# Side-chain swaps in a minibinder against CheD

The target is the probable chemoreceptor glutamine deamidase CheD from Desulfopila aestuarii DSM 18488.

Target sequence: MNMNHSPLEKIYLKPGELVITQEPVMVTTVLGSCVSVTMYHSGSKTASICHGMLPKGGGSDNFKFVDTSIGYMIKFFQKMKIAREEIEVKLFGGADMFSGGRVSVSNLTVGRQNITTAIRCLKGFGLTIAASDVGGKNGRKLIFRTDSGIVFIKKMSGQDQLPIT

Starting binder sequence: SKFERFVRFAERIDPDAREVLEKNRGYIERMVDAILEGNDKEANKVLDEVYKNVPKSDALVIAAAQDVYKMLILVRQGKLDGLPEEDL

The two are predicted to dock like this:
Amino acid sequence: MNMNHSPLEKIYLKPGELVITQEPVMVTTVLGSCVSVTMYHSGSKTASICHGMLPKGGGSDNFKFVDTSIGYMIKFFQKMKIAREEIEVKLFGGADMFSGGRVSVSNLTVGRQNITTAIRCLKGFGLTIAASDVGGKNGRKLIFRTDSGIVFIKKMSGQDQLPIT
Amino acid sequence: SKFERFVRFAERIDPDAREVLEKNRGYIERMVDAILEGNDKEANKVLDEVYKNVPKSDALVIAAAQDVYKMLILVRQGKLDGLPEEDL
């Protein structure tokens, strides 16, 4: 970016949506119990991010499902001839914003099940998660820069940790 | 109605959500009222009851729909920036 450059084009990722691009953009999304998986290949500048709402959906191109979204993203990288070892993968979200801290239901919540499904799917494809920020009680604002693969997180507990506002 | 607005948001996640939400209208109405009032304690209580008493697949639909609705309400309250209200 030049000194007088315009900001990167911004894309807002809604629940159940998925982005794959080779263009430099800034993808913003907000995660409660939903999860986002980011995938980035620096060699080709190929980037992808999903916003999964429910764990498993049975194989259609319905990106509200975590397993469906991950499968679609991997298939795209495979079509691009990108080896799984070259894909930088990150996982975010899956908060339990309404539990009130109840331990007895932590593994039954939709947030926890989304996290578990994402991890199992990624492992099943032989992918290693390079970074993650998952679970807890606070939602997250996520900004994904597709030109670098960098992800910025701000938790809704009121702390300003984001470099971009 | 508040119920119908909630169902419309839920249908953006899952086109079949209306049937699940109609079957559980009592829980949904309590949950929506709690979220609109900022009553997190009641919202948590309702969701715990849903996880306990509603069949698993339906409970997950309700929980996901609640999440999307709460995100909208937080945007309207200025607690989430960068999320256009009219796009949810």

All structures and outcomes here are computed predictions, not measurements, and real binding may differ.

## Helices 3 and 4 beside target R102 and V110

The first step swaps Y to L at position 51, in binder helix 3, and predicted affinity decreases. The tyrosine rests against target T109 and hydrogen-bonds to the backbone of target V110. Leucine's side chain cannot make that bond, which may matter, but the variant has no reliable placement to inspect. The starting design remains the template, the best design so far, on which each swap is made.

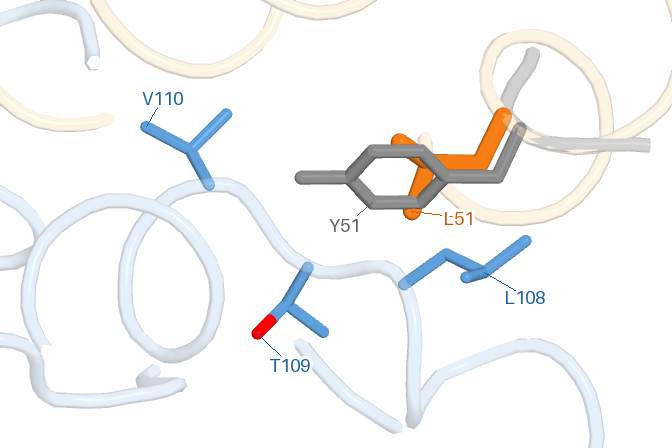
Y to L at position 51, with the old side chain gray, the new one orange, and target L108, T109 and V110 blue. Here and below, any dashes link polar atoms that lie close in one sampled model; the discussion ignores those that don't recur across predictions.

The next step pairs Y to F at position 51 with G to Y at position 82, and is predicted to weaken binding. Phenylalanine keeps the ring but lacks the hydrogen-bonding hydroxyl. Binder G82, a loop residue that only grazes target Y12, T28 and K141, gives way to something bulkier and less flexible. The complex is uncertain, and either swap could be responsible.

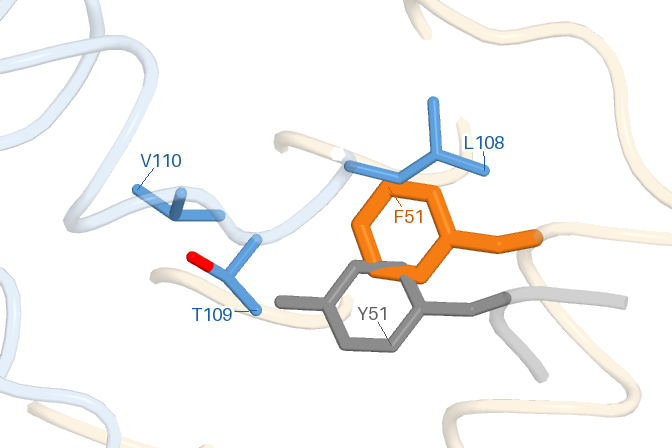
Y to F at position 51, beside target L108, T109 and V110.

Combining Y to R at position 51 with A to V at position 63 is also inferior by the score. Binder A63, in helix 4, touches target V110, so both swaps alter the same patch, adding charge and a branched side chain. With no dependable structure, their effects cannot be separated.

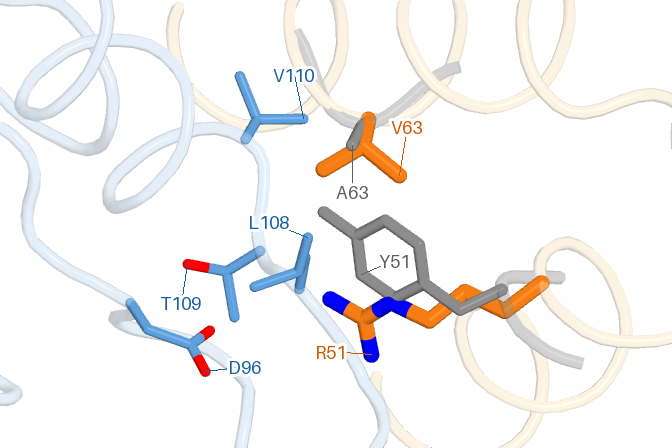
Y to R at position 51 and A to V at position 63, near target D96, T109 and V110.

With Y to E at position 51, predicted affinity is about unchanged. Glutamate trades the tyrosine's contacts for a salt bridge to target R102 and hydrogen bonds to target S104 and S106, while binder N44 loses contact with target F98. The new polar bonds plausibly offset the losses, so a ring is not essential here. The template keeps its tyrosine.

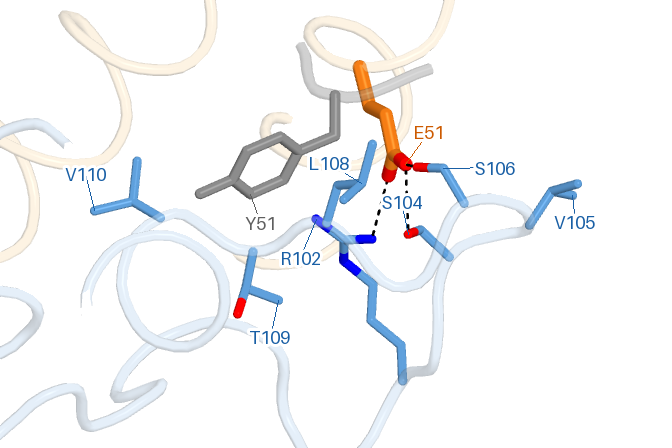
Y to E at position 51, with target R102, S104, S106 and T109.

Swapping A to L at position 63 is expected to give a weaker binder. Alanine's methyl group already meets target V110, and the leucine variant cannot be placed with confidence. A hydrophobic partner may be of no use to a larger side chain if there is no room for it.

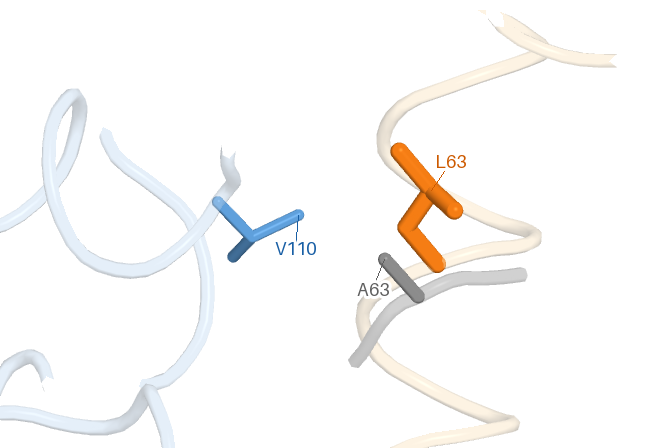
A to L at position 63, next to target V110.

Changing D to K at position 48, in helix 3, makes little difference to predicted affinity. The salt bridge to target R102 disappears and lysine finds no lasting partner, while binder M71 gains contact with target L31. Either the bridge contributes little, as is common for exposed charge pairs, or the new packing compensates. The swap is not kept.

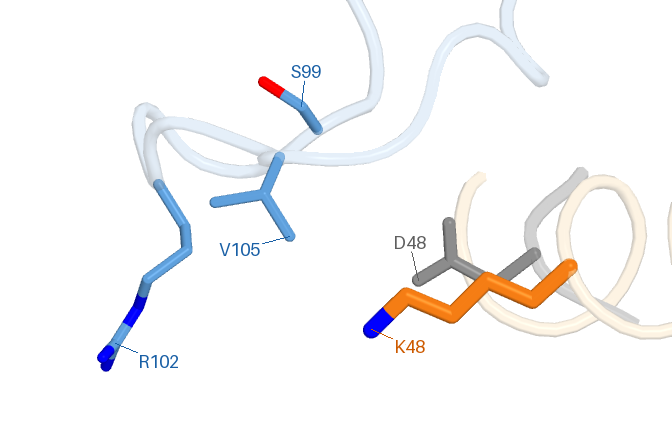
D to K at position 48, near target S99, R102 and V105.

## Helix 4 at target S33

The swap of D to S at position 67 is predicted to strengthen binding greatly. Aspartate lies against target G32 and S33 and hydrogen-bonds to the S33 backbone. Serine keeps that backbone bond and also bonds to the side chain of target S33. Burying a charge without a countercharge is costly, so a small neutral hydroxyl probably suits this spot better. This design becomes the template.

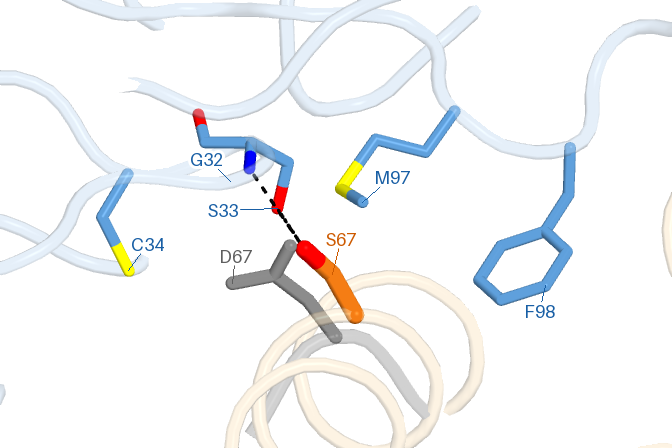
D to S at position 67, with target G32, S33 and C34.

## The binder's tail and helix 1

Predicted affinity decreases with P to L at position 84, in the binder's C-terminal loop. Neither the proline in this template nor the leucine holds a steady contact with the target, so contacts do not explain the result. Proline's rigidity may help shape the loop, and it stays.

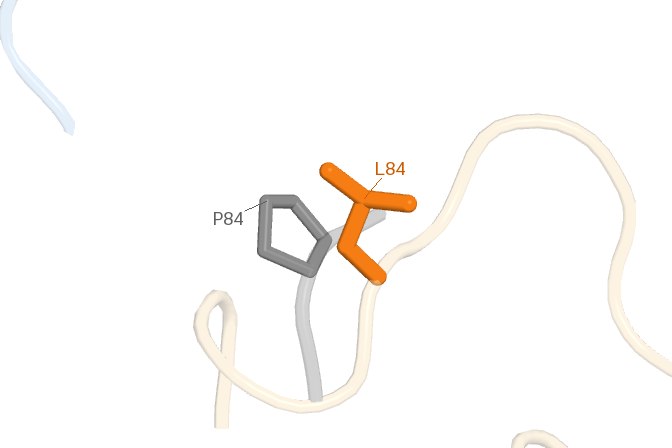
P to L at position 84, with the old binder laid onto the new pose and no target residue close enough to draw.

Together, I to F at position 13 and D to I at position 87 increase predicted affinity. In helix 1, phenylalanine meets target P15 and M53 as isoleucine does, but offers a broader surface. In the tail, position 87 keeps target Y12 and exchanges target K14 for T28 and T29. Binder N44 also gains target G100. Better nonpolar packing at either site could explain the gain, and both swaps enter the template.

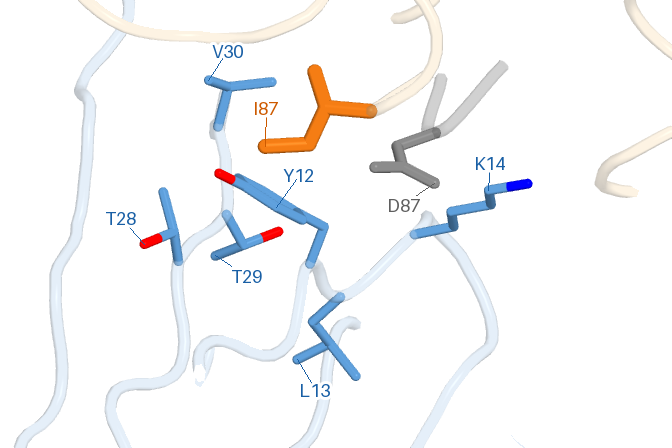
D to I at position 87, among target Y12, K14, T28 and T29.

## The helices across target F98, Q113, S33 and P15

A step with Y to F at position 51 and Q to D at position 66 is far inferior by the score, and is dropped. It removes the hydroxyl that bonds to the target V110 backbone and puts a charge where binder Q66, in helix 4, leans on target F98. Either could be costly, but no trustworthy complex emerges to show how.

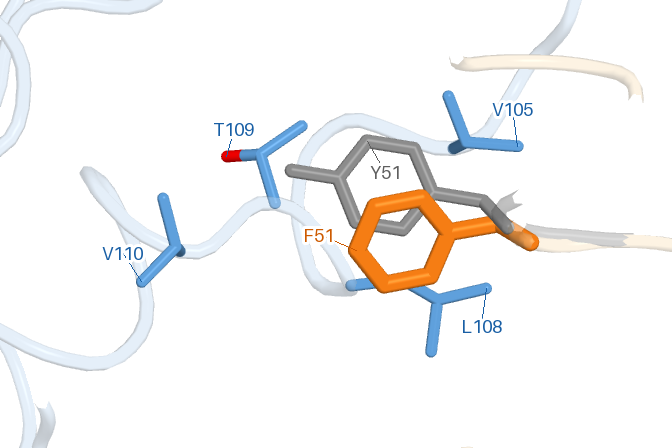
Y to F at position 51, laid onto the earlier pose near target L108, T109 and V110.

With L to N at position 60, in helix 4, the design is expected to be a stronger binder. Leucine contacts target P55, V110 and Q113. Asparagine gives up P55, keeps V110 and hydrogen-bonds to Q113, a natural pairing of amides. Farther away, binder D81 gains a salt bridge to target K141 and contact with target K154, while binder L47 and L83 lose target F98 and V30, respectively. The benefit may come from the new bond or these wider adjustments. N60 joins the template.

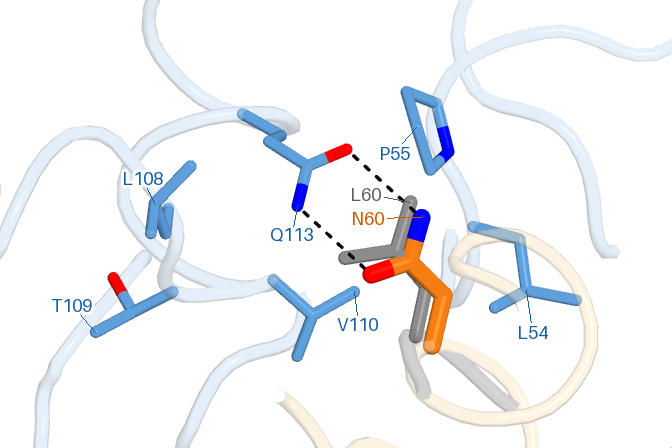
L to N at position 60, with target P55, V110 and Q113.

Predicted affinity decreases sharply on swapping S to W at position 67. Serine sits against target S33, bonded to its backbone and side chain, whereas the tryptophan variant finds no convincing fit. Taken with the aspartate result, this suggests a tight site that favors a small, neutral, polar residue.

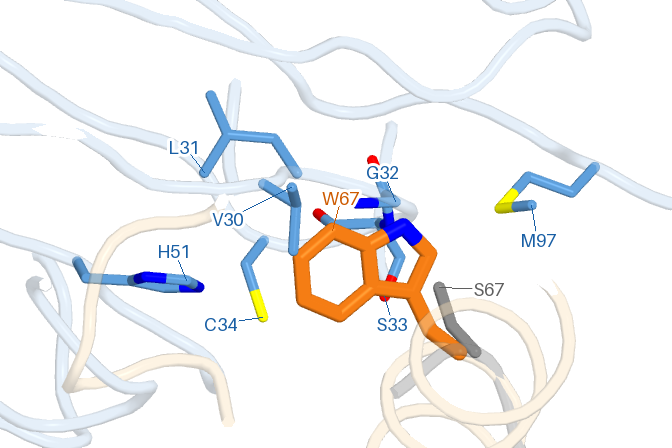
S to W at position 67, laid onto the earlier pose by target G32, S33, C34 and H51.

Changing F to K at position 13 is predicted to weaken binding substantially. The ring covers target P15 and M53, both nonpolar. The lysine variant's placement is unresolved, but a charge probably suits this patch less well than either isoleucine or phenylalanine.

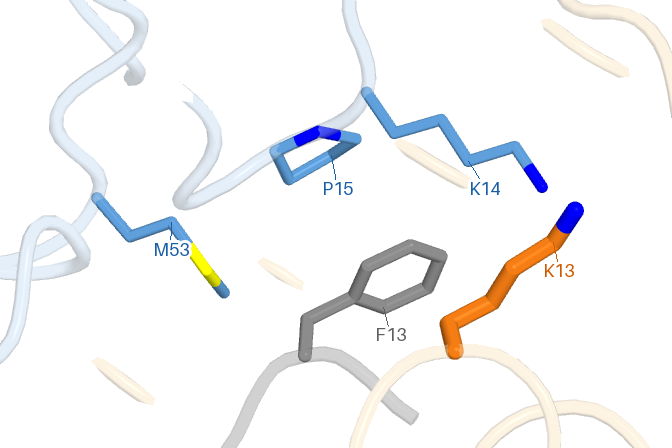
F to K at position 13, laid onto the earlier pose near target K14, P15 and M53.

Swapping K to F at position 70, in helix 4, is expected to give a much weaker binder. Lysine lies along target M97 and F98, presumably using its flexible hydrocarbon stem. A rigid ring may not fit the same space, though the modelled complex is too uncertain to confirm this.

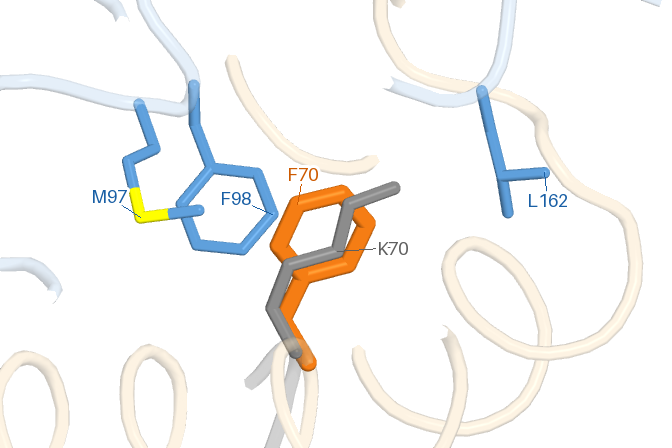
K to F at position 70, with target M97, F98 and L162.

## The C-terminus at target P15 and V30

The swap of L to M at position 88 brings a large decrease in predicted affinity. Leucine nestles against target P15 and V30, while methionine makes no stable contact. The binder shifts, its L80 losing target V30 and its D81 losing packing on target K154. Binder R12 moves away from the like-charged target K14, but any relief is evidently insufficient. Leucine's branched shape may anchor the tail.

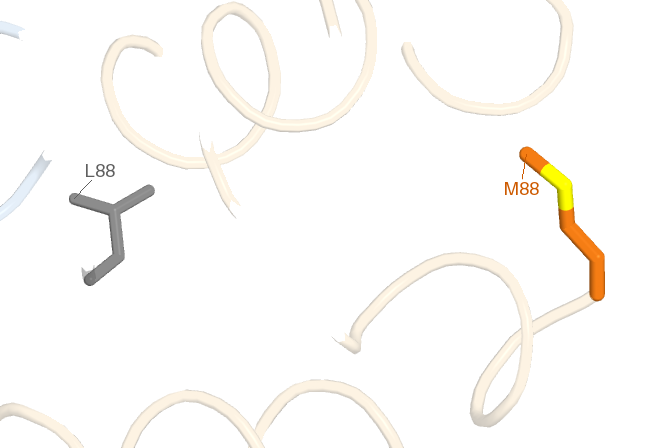
L to M at position 88, with the old binder laid onto the new pose and no target residue close enough to draw.

## Helix 3 at target F98

Pairing N to F at position 44 with E to K at position 86 is predicted to weaken binding greatly. Binder N44 fits against target F98 and G100, where a ring could be crowded. Binder E86, in the tail, only brushes target Y12 and K14, but lysine there could repel K14. Neither explanation is isolated, and the variant's position on the target is unclear.

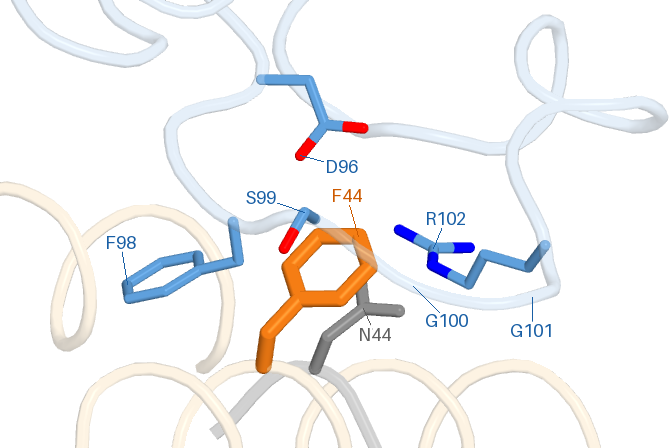
N to F at position 44, laid onto the earlier pose by target F98, S99 and G100.

The design with D to Y at position 40 is far inferior by the score. Aspartate touches target F98, and although tyrosine could in principle stack on that ring, no reliable complex forms. Extra bulk or the lost charge may be the cause. The template stands.

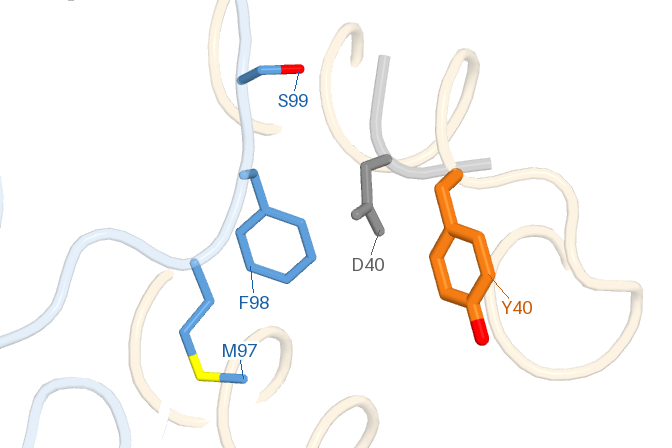
D to Y at position 40, laid onto the earlier pose near target M97, F98 and S99.

## The whole interface

The best design carries I to F at position 13, L to N at position 60, D to S at position 67 and D to I at position 87. It is expected to be a much stronger binder than the start, and its interface is predicted with confidence.

Final binder sequence: SKFERFVRFAERFDPDAREVLEKNRGYIERMVDAILEGNDKEANKVLDEVYKNVPKSDANVIAAAQSVYKMLILVRQGKLDGLPEEIL

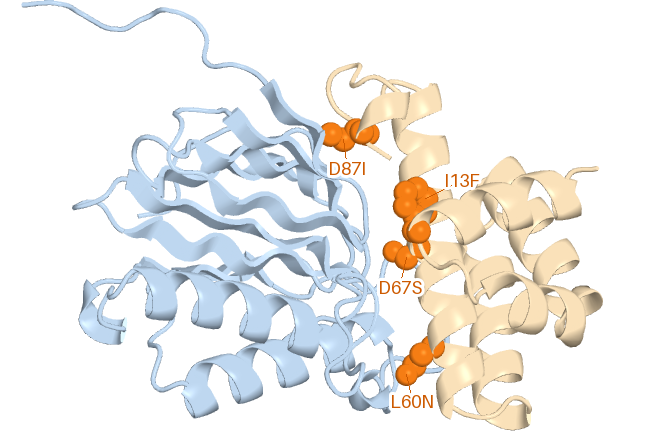
The final complex, with the target pale blue, the binder pale orange and side chains that differ from the start as orange spheres.

The predictions favor compact, neutral hydrogen-bonding residues on binder helix 4: serine at position 67 for target S33, the largest gain, and asparagine at position 60 for target Q113. They also favor nonpolar cover, with binder F13 on target P15 and M53, binder I87 on target Y12 and T28 to V30, and binder L88 on target P15 and V30. The gain from F13 and I87 is established only for the pair.

Target F98 is surrounded by binder I35, D40, A43, N44, Q66 and K70, and every step that adds a ring among them lowers predicted affinity. Position 51 does best with tyrosine or glutamate, both able to hydrogen-bond, although Y51 shows no steady contact in the final complex. The salt bridge from position 48 appears dispensable. The predictions argue against bulk at binder positions 63 and 67, lysine at 13, leucine in place of P84, and even a swap as mild as methionine for L88.